Client: A lone tryptophan sits among the helices and loops of this site, on the NAD(P)H-binding protein of Limosilactobacillus ingluviei.

The target sequence is: MSKKMVILGAAGQIARQLTVRLLAETDLNLVLYGRHVSQRLARWAANDRVTLVDGDFQDQARLQAALVGTDWSI

The starting nanobody is: QVQLQESGGGLVQAGGSLRLSCAASGITSSIHTTAWYRQTPGKQRERIAIIFISGRKNYVDSVKGRFTISRDDAKNTMYLQMNSLIPEDTAVYYCNLLQVDGDDMDEFWGRGTQVTVSS

Predicted structure:
Amino acid sequence: MSKKMVILGAAGQIARQLTVRLLAETDLNLVLYGRHVSQRLARWAANDRVTLVDGDFQDQARLQAALVGTDWSI
Amino acid sequence: QVQLQESGGGLVQAGGSLRLSCAASGITSSIHTTAWYRQTPGKQRERIAIIFISGRKNYVDSVKGRFTISRDDAKNTMYLQMNSLIPEDTAVYYCNLLQVDGDDMDEFWGRGTQVTVSS
């Protein structure tokens, strides 16, 4: 089951805790969206279930693009 | 530092069976997944079976019903039972472990073991 989920504010501590738990418990592919996440979470970029997307919540075009094909977001 | 070592690969005739083992050392967290990947020359590595931390298992369609992943936590060893082998199963098989600690994770790979299925 190759479902996709977007996690907003992904570099925050709570979001990181959720992310590692989801990777350990599910087959989800994760889009980790937030300000400077490609820099702050760089060591996770090698995991093939993780996609890092830099953006903020006021950038509606970028947020909408990250949600395309997403089954869930939080 | 987690280290993973595969064993049990080799040459087998089509229709036959093999059991792969992966011995792990240095595990520091009870929260980890274990998985088997395989790779044929010129292709990307493919995850074929996983045990999630809950113990739930998942498989890709091409091996469902033929392969079984299992884990013996007392021995820090995981297994892949491969039945009804076909030449398309020929590949290098790697074990993989994702160790989770709080808000961080680390991923580890074995060196691989060759499985060759002849007609």
């Amino acid at each position: 089951m190759s479902k996709k989920m977007v996690i907003l504010g992904a570099a925050g501590q709570i979001a990181r805790q959720l992310t590692v738990r989801l990777l350990a418990e599910t087959d989800l592919n994760l889009v980790l969206y937030g300000r400077h996440v490609s820099q702050r979470l760089a060591r996770w970029a090698a995991n093939d279930r993780v996609t890092l997307v830099d953006g903020d919540f006021q950038d509606q075009a970028r947020l909408q693009a990250a949600l395309v094909g997403t089954d869930w977001s939080i | 530092q987690v280290q993973l070592q595969e064993s049990g690969g080799g040459l087998v005739q089509a229709g036959g069976s093999l059991r792969l083992s992966c011995a792990a050392s240095g595990i520091t967290s009870s929260i980890h997944t274990t998985a088997w990947y395989r790779q044929t020359p010129g292709k990307q590595r493919e995850r074929i079976a996983i045990i999630f931390i809950s113990g739930r298992k998942n498989y890709v369609d091409s091996v469902k019903g033929r392969f079984t992943i299992s884990r013996d936590d007392a021995k820090n060893t995981m297994y892949l039972q491969m039945n009804s082998l076909i030449p398309e199963d020929t590949a290098v098989y790697y074990c993989n472990l994702l160790q989770v600690d709080g808000d961080d994770m680390d991923e580890f790979w074995g060196r691989g073991t060759q499985v060759t299925v002849s007609s």

Consultant: Every structure and outcome here is computed, with no measured binding behind it. Numbering runs sequentially along each chain, not by an antibody scheme. That tryptophan, target Trp44, meets the binder's CDR3 loop. Each step makes replacements in the parent, meaning the best binder so far.

Client: Thr33 in CDR1 rests against target Ala24. Would T33V strengthen binding?

Consultant: No, it is predicted to weaken instead. Valine swaps a hydroxyl for a methyl, but there is no reliable pose to show why that matters.

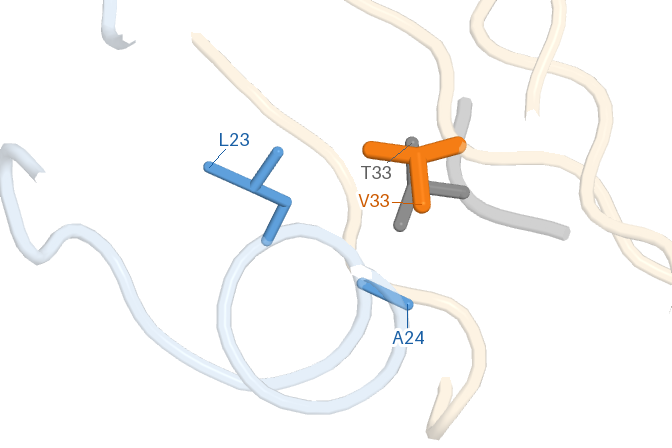
T33V beside target Leu23 and Ala24, with the old side chain gray, the new one orange and target residues blue. Dashes in these pictures mark polar contacts in a single prediction; some don't hold up in repeat predictions, and the text doesn't count them.

Client: Binder Gly102 grazes target Gln17 and Val20. Does T33L+G102D, which also alters that Ala24 contact, bind more tightly than the parent?

Consultant: No, far less tightly, by prediction. The pose is again uncertain, and neither replacement can be blamed alone.

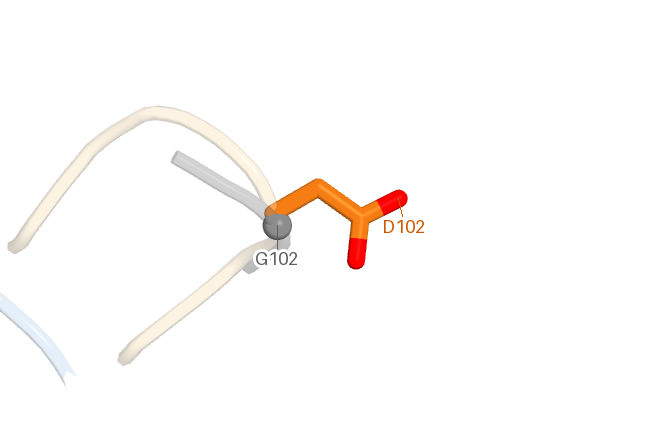
G102D laid onto the parent's pose, with no target residue near enough to draw.

Client: Glu107 in CDR3 just reaches target Asn47. Does E107T raise, lower or preserve binding?

Consultant: It raises predicted binding greatly, making this the parent. Thr107 lies against target Ala46 and Asn47, hydrogen-bonding to the latter. Framework Tyr37 and Trp109 gain hydrogen bonds to target Asp48 and the Ala46 backbone, respectively. A short, neutral residue probably settles more easily near that aspartate.

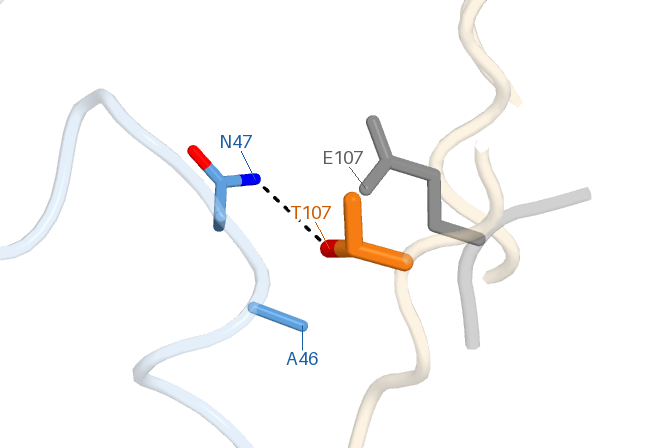
E107T with target Ala46 and Asn47.

Client: Asp103 in CDR3 touches target Gln17 and forms a salt bridge with Arg16. Does D103T help or hurt?

Consultant: It hurts in the prediction. Threonine keeps only the Gln17 contact, so losing the charge pair may be the cost.

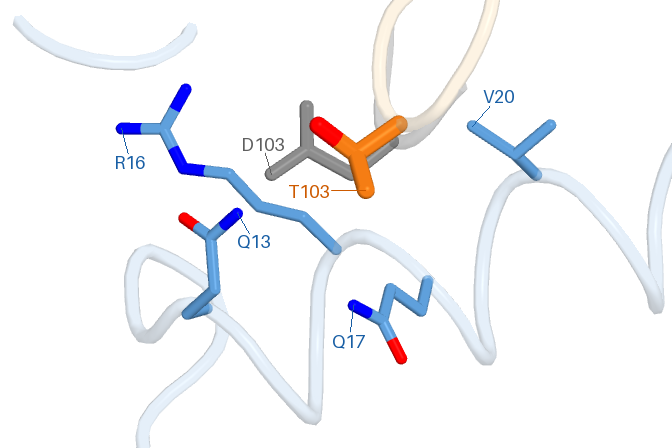
D103T with target Gln13, Arg16 and Gln17.

Client: Ile53 in CDR2 contacts target Ala24 and Glu25. Will the target be bound less tightly after I53V?

Consultant: No, about equally tightly as modelled, so the parent stays. Valine loses Glu25 but keeps the packing and backbone hydrogen bond with Ala24, suggesting that the extra carbon adds little.

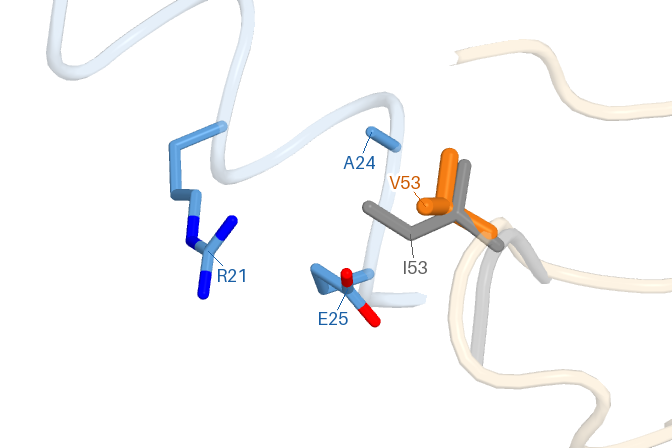
I53V with target Arg21, Ala24 and Glu25.

Client: Binder Gly102 brushes target Val20, and binder Asp106 pairs with target Arg43. How does G102S+D106E compare with the parent?

Consultant: It is expected to bind much the same and is not kept. Serine stays marginal, while glutamate preserves the salt bridge, which apparently tolerates a longer acid.

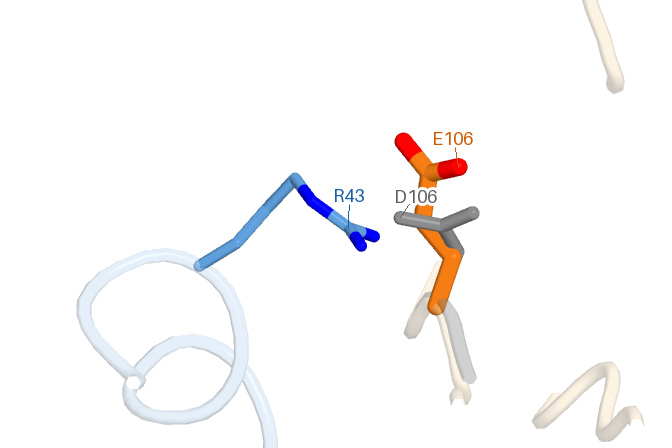
D106E with target Arg43.

Client: Back at binder Thr33, against target Ala24, would T33E strengthen binding?

Consultant: No, predicted binding weakens sharply, although glutamate keeps Ala24 and adds a salt bridge to target Arg49. The contacts don't readily explain this; perhaps burying a charge costs more than the pairing returns.

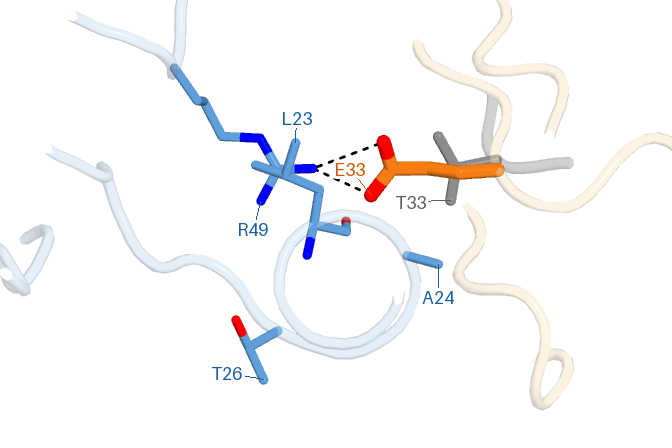
T33E with target Leu23, Ala24 and Arg49.

Client: Binder Asp104 pairs with target Arg43 and hydrogen-bonds to Trp44. Does D104Q bind more tightly than the parent?

Consultant: No, less tightly, as computed. Both interactions go, as does binder Met105's backbone hydrogen bond to Arg43. The short acid probably anchors this stretch of CDR3.

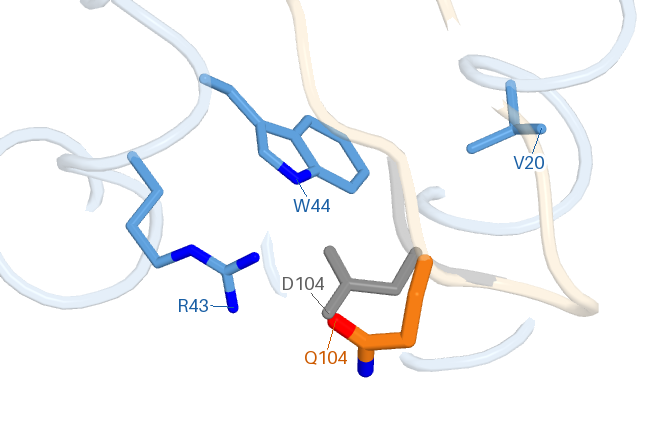
D104Q with target Val20, Arg43 and Trp44.

Client: Does D103E, lengthening the acid that meets target Arg16 and Gln17, raise, lower or preserve binding?

Consultant: It lowers predicted binding. Glutamate keeps the salt bridge and touches target Gln13 and Gln17, but no longer packs against Arg16. Length seems to matter as well as charge.

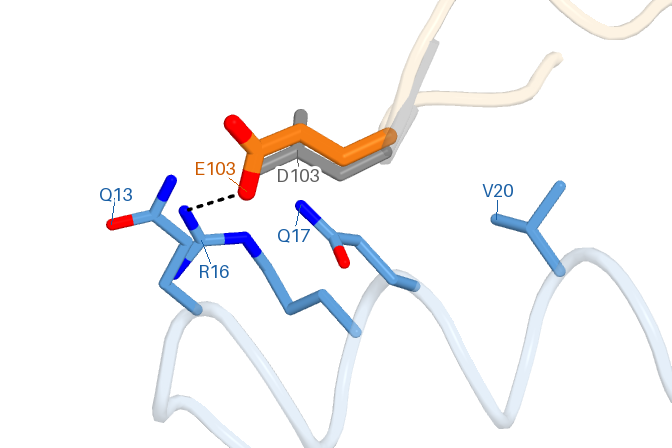
D103E with target Gln13, Arg16 and Gln17.

Client: Binder Met105 nestles among target Val20, Leu23 and Trp44. Does M105A help or hurt?

Consultant: It hurts badly in the model. Alanine reaches only Trp44, the backbone bond to target Arg43 disappears, and neighbouring contacts rearrange. It likely leaves this hydrophobic patch underfilled.

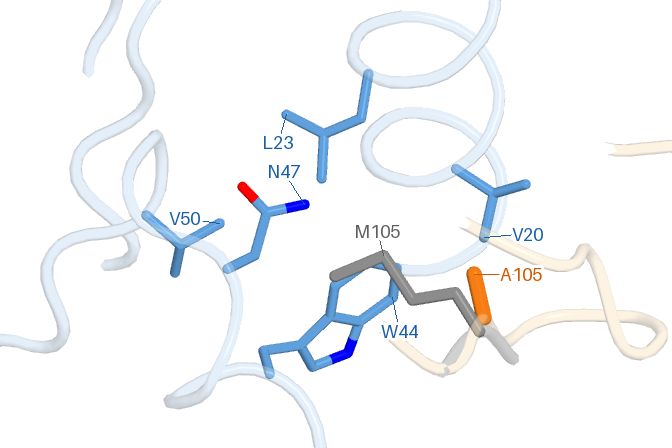
M105A with target Val20, Leu23 and Trp44.

Client: Leu98 in CDR3 leans on target Leu23. Will binding be looser after L98I?

Consultant: Yes, it is predicted to be far looser. Isoleucine loses Leu23 and only skims target Asn47 and Arg49, while binder Thr107 loses its hydrogen bond. Branching nearer the backbone probably spoils the fit.

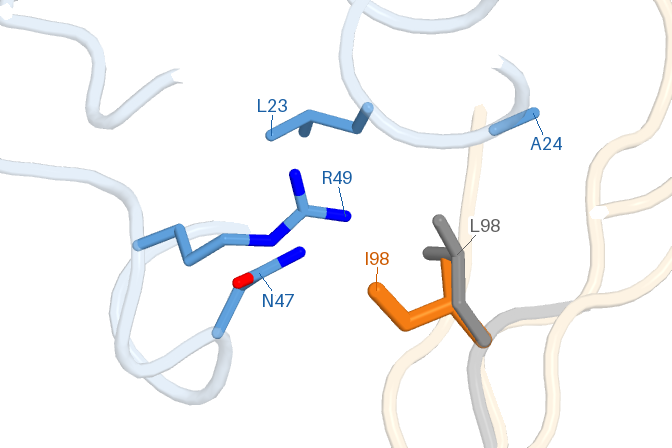
L98I with target Leu23, Asn47 and Arg49.

Client: Binder Thr33 and Ile53 both touch target Ala24, and Ile53 also meets Glu25. How does T33E+I53L compare with the parent?

Consultant: Its computed binding is much weaker. Glu33 pairs with target Arg49 and Leu53 keeps the backbone bond, but neither packs against Ala24. T33E fares badly alone, so leucine's share is unclear.

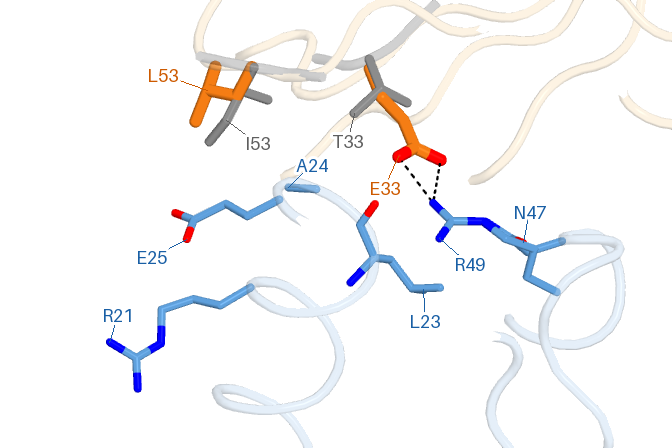
T33E+I53L with target Ala24, Glu25 and Arg49.

Client: Phe52 in CDR2 lies along target Glu25, Thr26 and Asp27. Would F52L strengthen binding?

Consultant: Yes, it is predicted to, and this becomes the parent. Leucine keeps Glu25 and Thr26. Binder Arg45 gains a salt bridge to target Asp48, though binder Tyr37 and Arg56 lose hydrogen bonds. A smaller side chain may suit this polar stretch better.

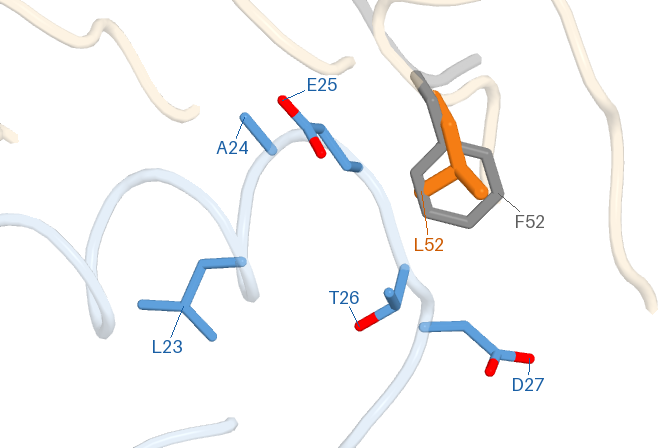
F52L with target Glu25, Thr26 and Asp27.

Client: Binder Asp103 and Asp106 pair with target Arg16 and Arg43, respectively. Does D103Y+D106L bind more tightly?

Consultant: No, far less tightly, as modelled. Tyrosine touches target Gln17, and leucine hardly reaches Arg43. The lost salt bridges are the likely cause, though their shares cannot be separated.

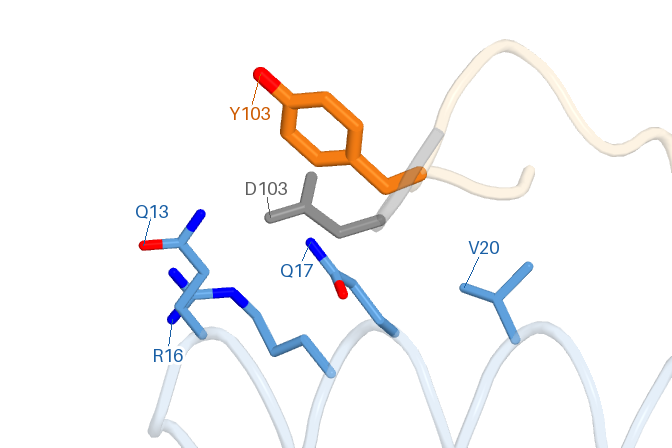
D103Y with target Gln13, Arg16 and Gln17.

Client: Val100 in CDR3 sits against target Val20. Does V100Y raise, lower or preserve binding?

Consultant: It lowers expected binding. Tyrosine adds target Leu23 and Ala24, with a hydrogen bond to Leu23's backbone, but binder Arg47, Met105 and Thr107 each lose an interaction. The ring may push the interface out of position.

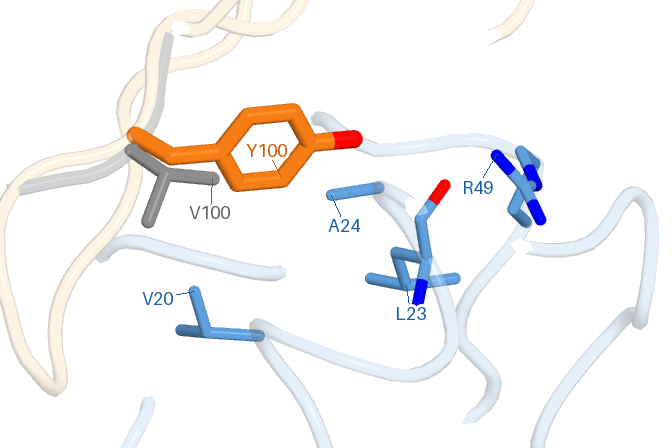
V100Y with target Val20, Leu23 and Ala24.

Client: Binder Ile53 meets target Ala24 and Glu25, while binder Met105 covers target Val20, Leu23 and Trp44. Does I53A+M105F help or hurt?

Consultant: It helps in the prediction, and both replacements carry forward. Alanine holds Ala24, phenylalanine holds Leu23 and Trp44, and their backbone hydrogen bonds survive. Binder Arg47 trades its salt bridge with target Asp27 for a hydrogen bond to target Asn29. An aromatic ring plausibly suits the tryptophan patch, but neither replacement is tested alone.

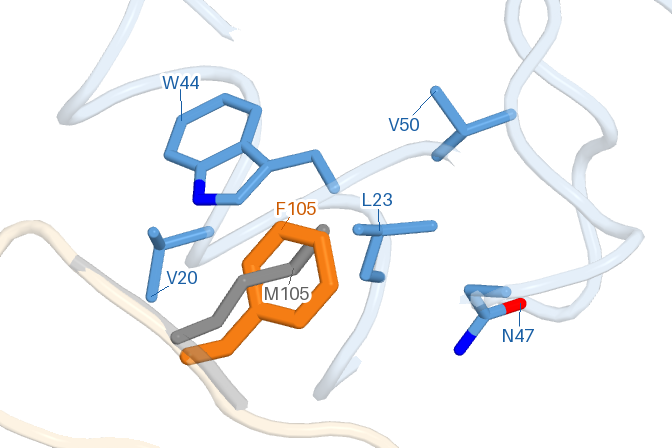
M105F with target Val20, Leu23 and Trp44.

Client: Will the target be held less tightly after D104P, which replaces the acid linking target Arg43 and Trp44?

Consultant: Yes, far less tightly, by prediction. Proline touches Trp44 but makes neither polar interaction, and its rigid ring may also distort the loop.

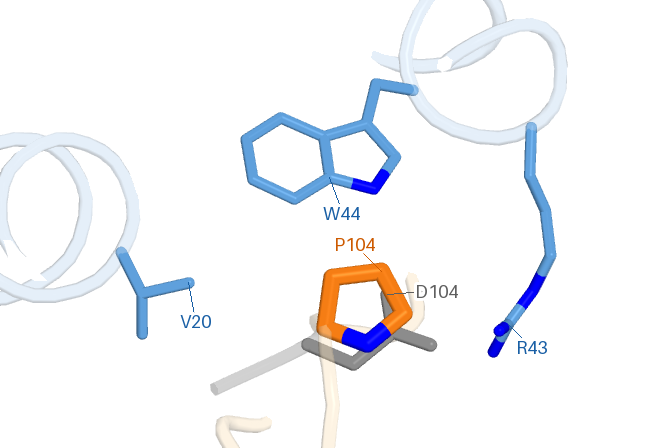
D104P with target Val20, Arg43 and Trp44.

Client: Ile50 in CDR2 grazes target Asp27 and Arg49, and binder Phe105 rests on target Leu23 and Trp44. How does I50L+F105H compare with the parent?

Consultant: It is predicted to bind much more weakly. Leucine packs against Asp27. Histidine keeps phenylalanine's main contacts and hydrogen-bonds to target Asn47, while binder Thr107 loses its own bond there. A polar ring may suit the patch poorly, though I50L could contribute.

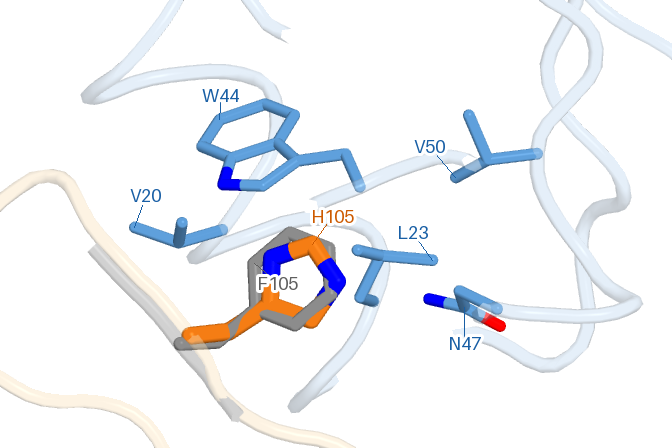
F105H with target Leu23, Trp44 and Asn47.

Client: Which design comes out best?

Consultant: The one carrying F52L+I53A+M105F+E107T, predicted to bind far better than the start, with a confidently modelled interface.

Its sequence is: QVQLQESGGGLVQAGGSLRLSCAASGITSSIHTTAWYRQTPGKQRERIAIILASGRKNYVDSVKGRFTISRDDAKNTMYLQMNSLIPEDTAVYYCNLLQVDGDDFDTFWGRGTQVTVSS

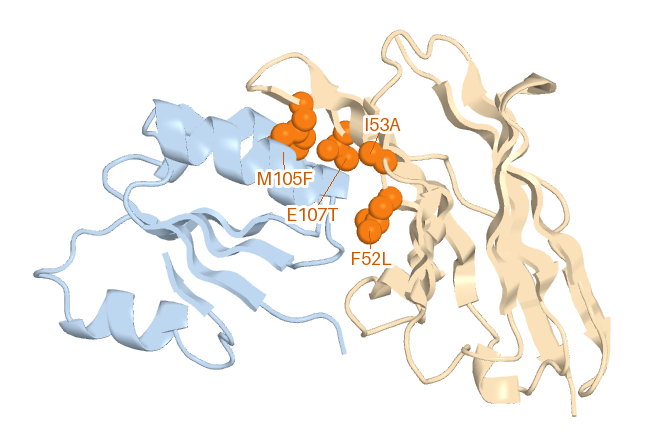
The whole final complex, with the target pale blue, the binder pale orange and side chains that differ from the start as orange spheres.

Client: What does this target want from a binder?

Consultant: The predictions favor a CDR3 that covers target Val20, Leu23 and Trp44 with well-fitted hydrophobic residues: leucine at 98, valine at 100, and phenylalanine or methionine at 105. Around these, they favor aspartate at 104 and either acid at 106 for target Arg43, and a small, neutral threonine at 107 for target Asn47. Aspartate is also preferred at 103, although the final model shows it touching only target Gln17.

Outside CDR3, they favor threonine at binder position 33 and leucine at 52. Position 53 bonds to target Ala24 through its backbone and tolerates smaller side chains.

They argue against removing those CDR3 acids, putting a charge at 33, moving the branch at 98, adding a bulky ring at 100, or making 105 small or, probably, polar. An added salt bridge or hydrogen bond is no guarantee of tighter predicted binding.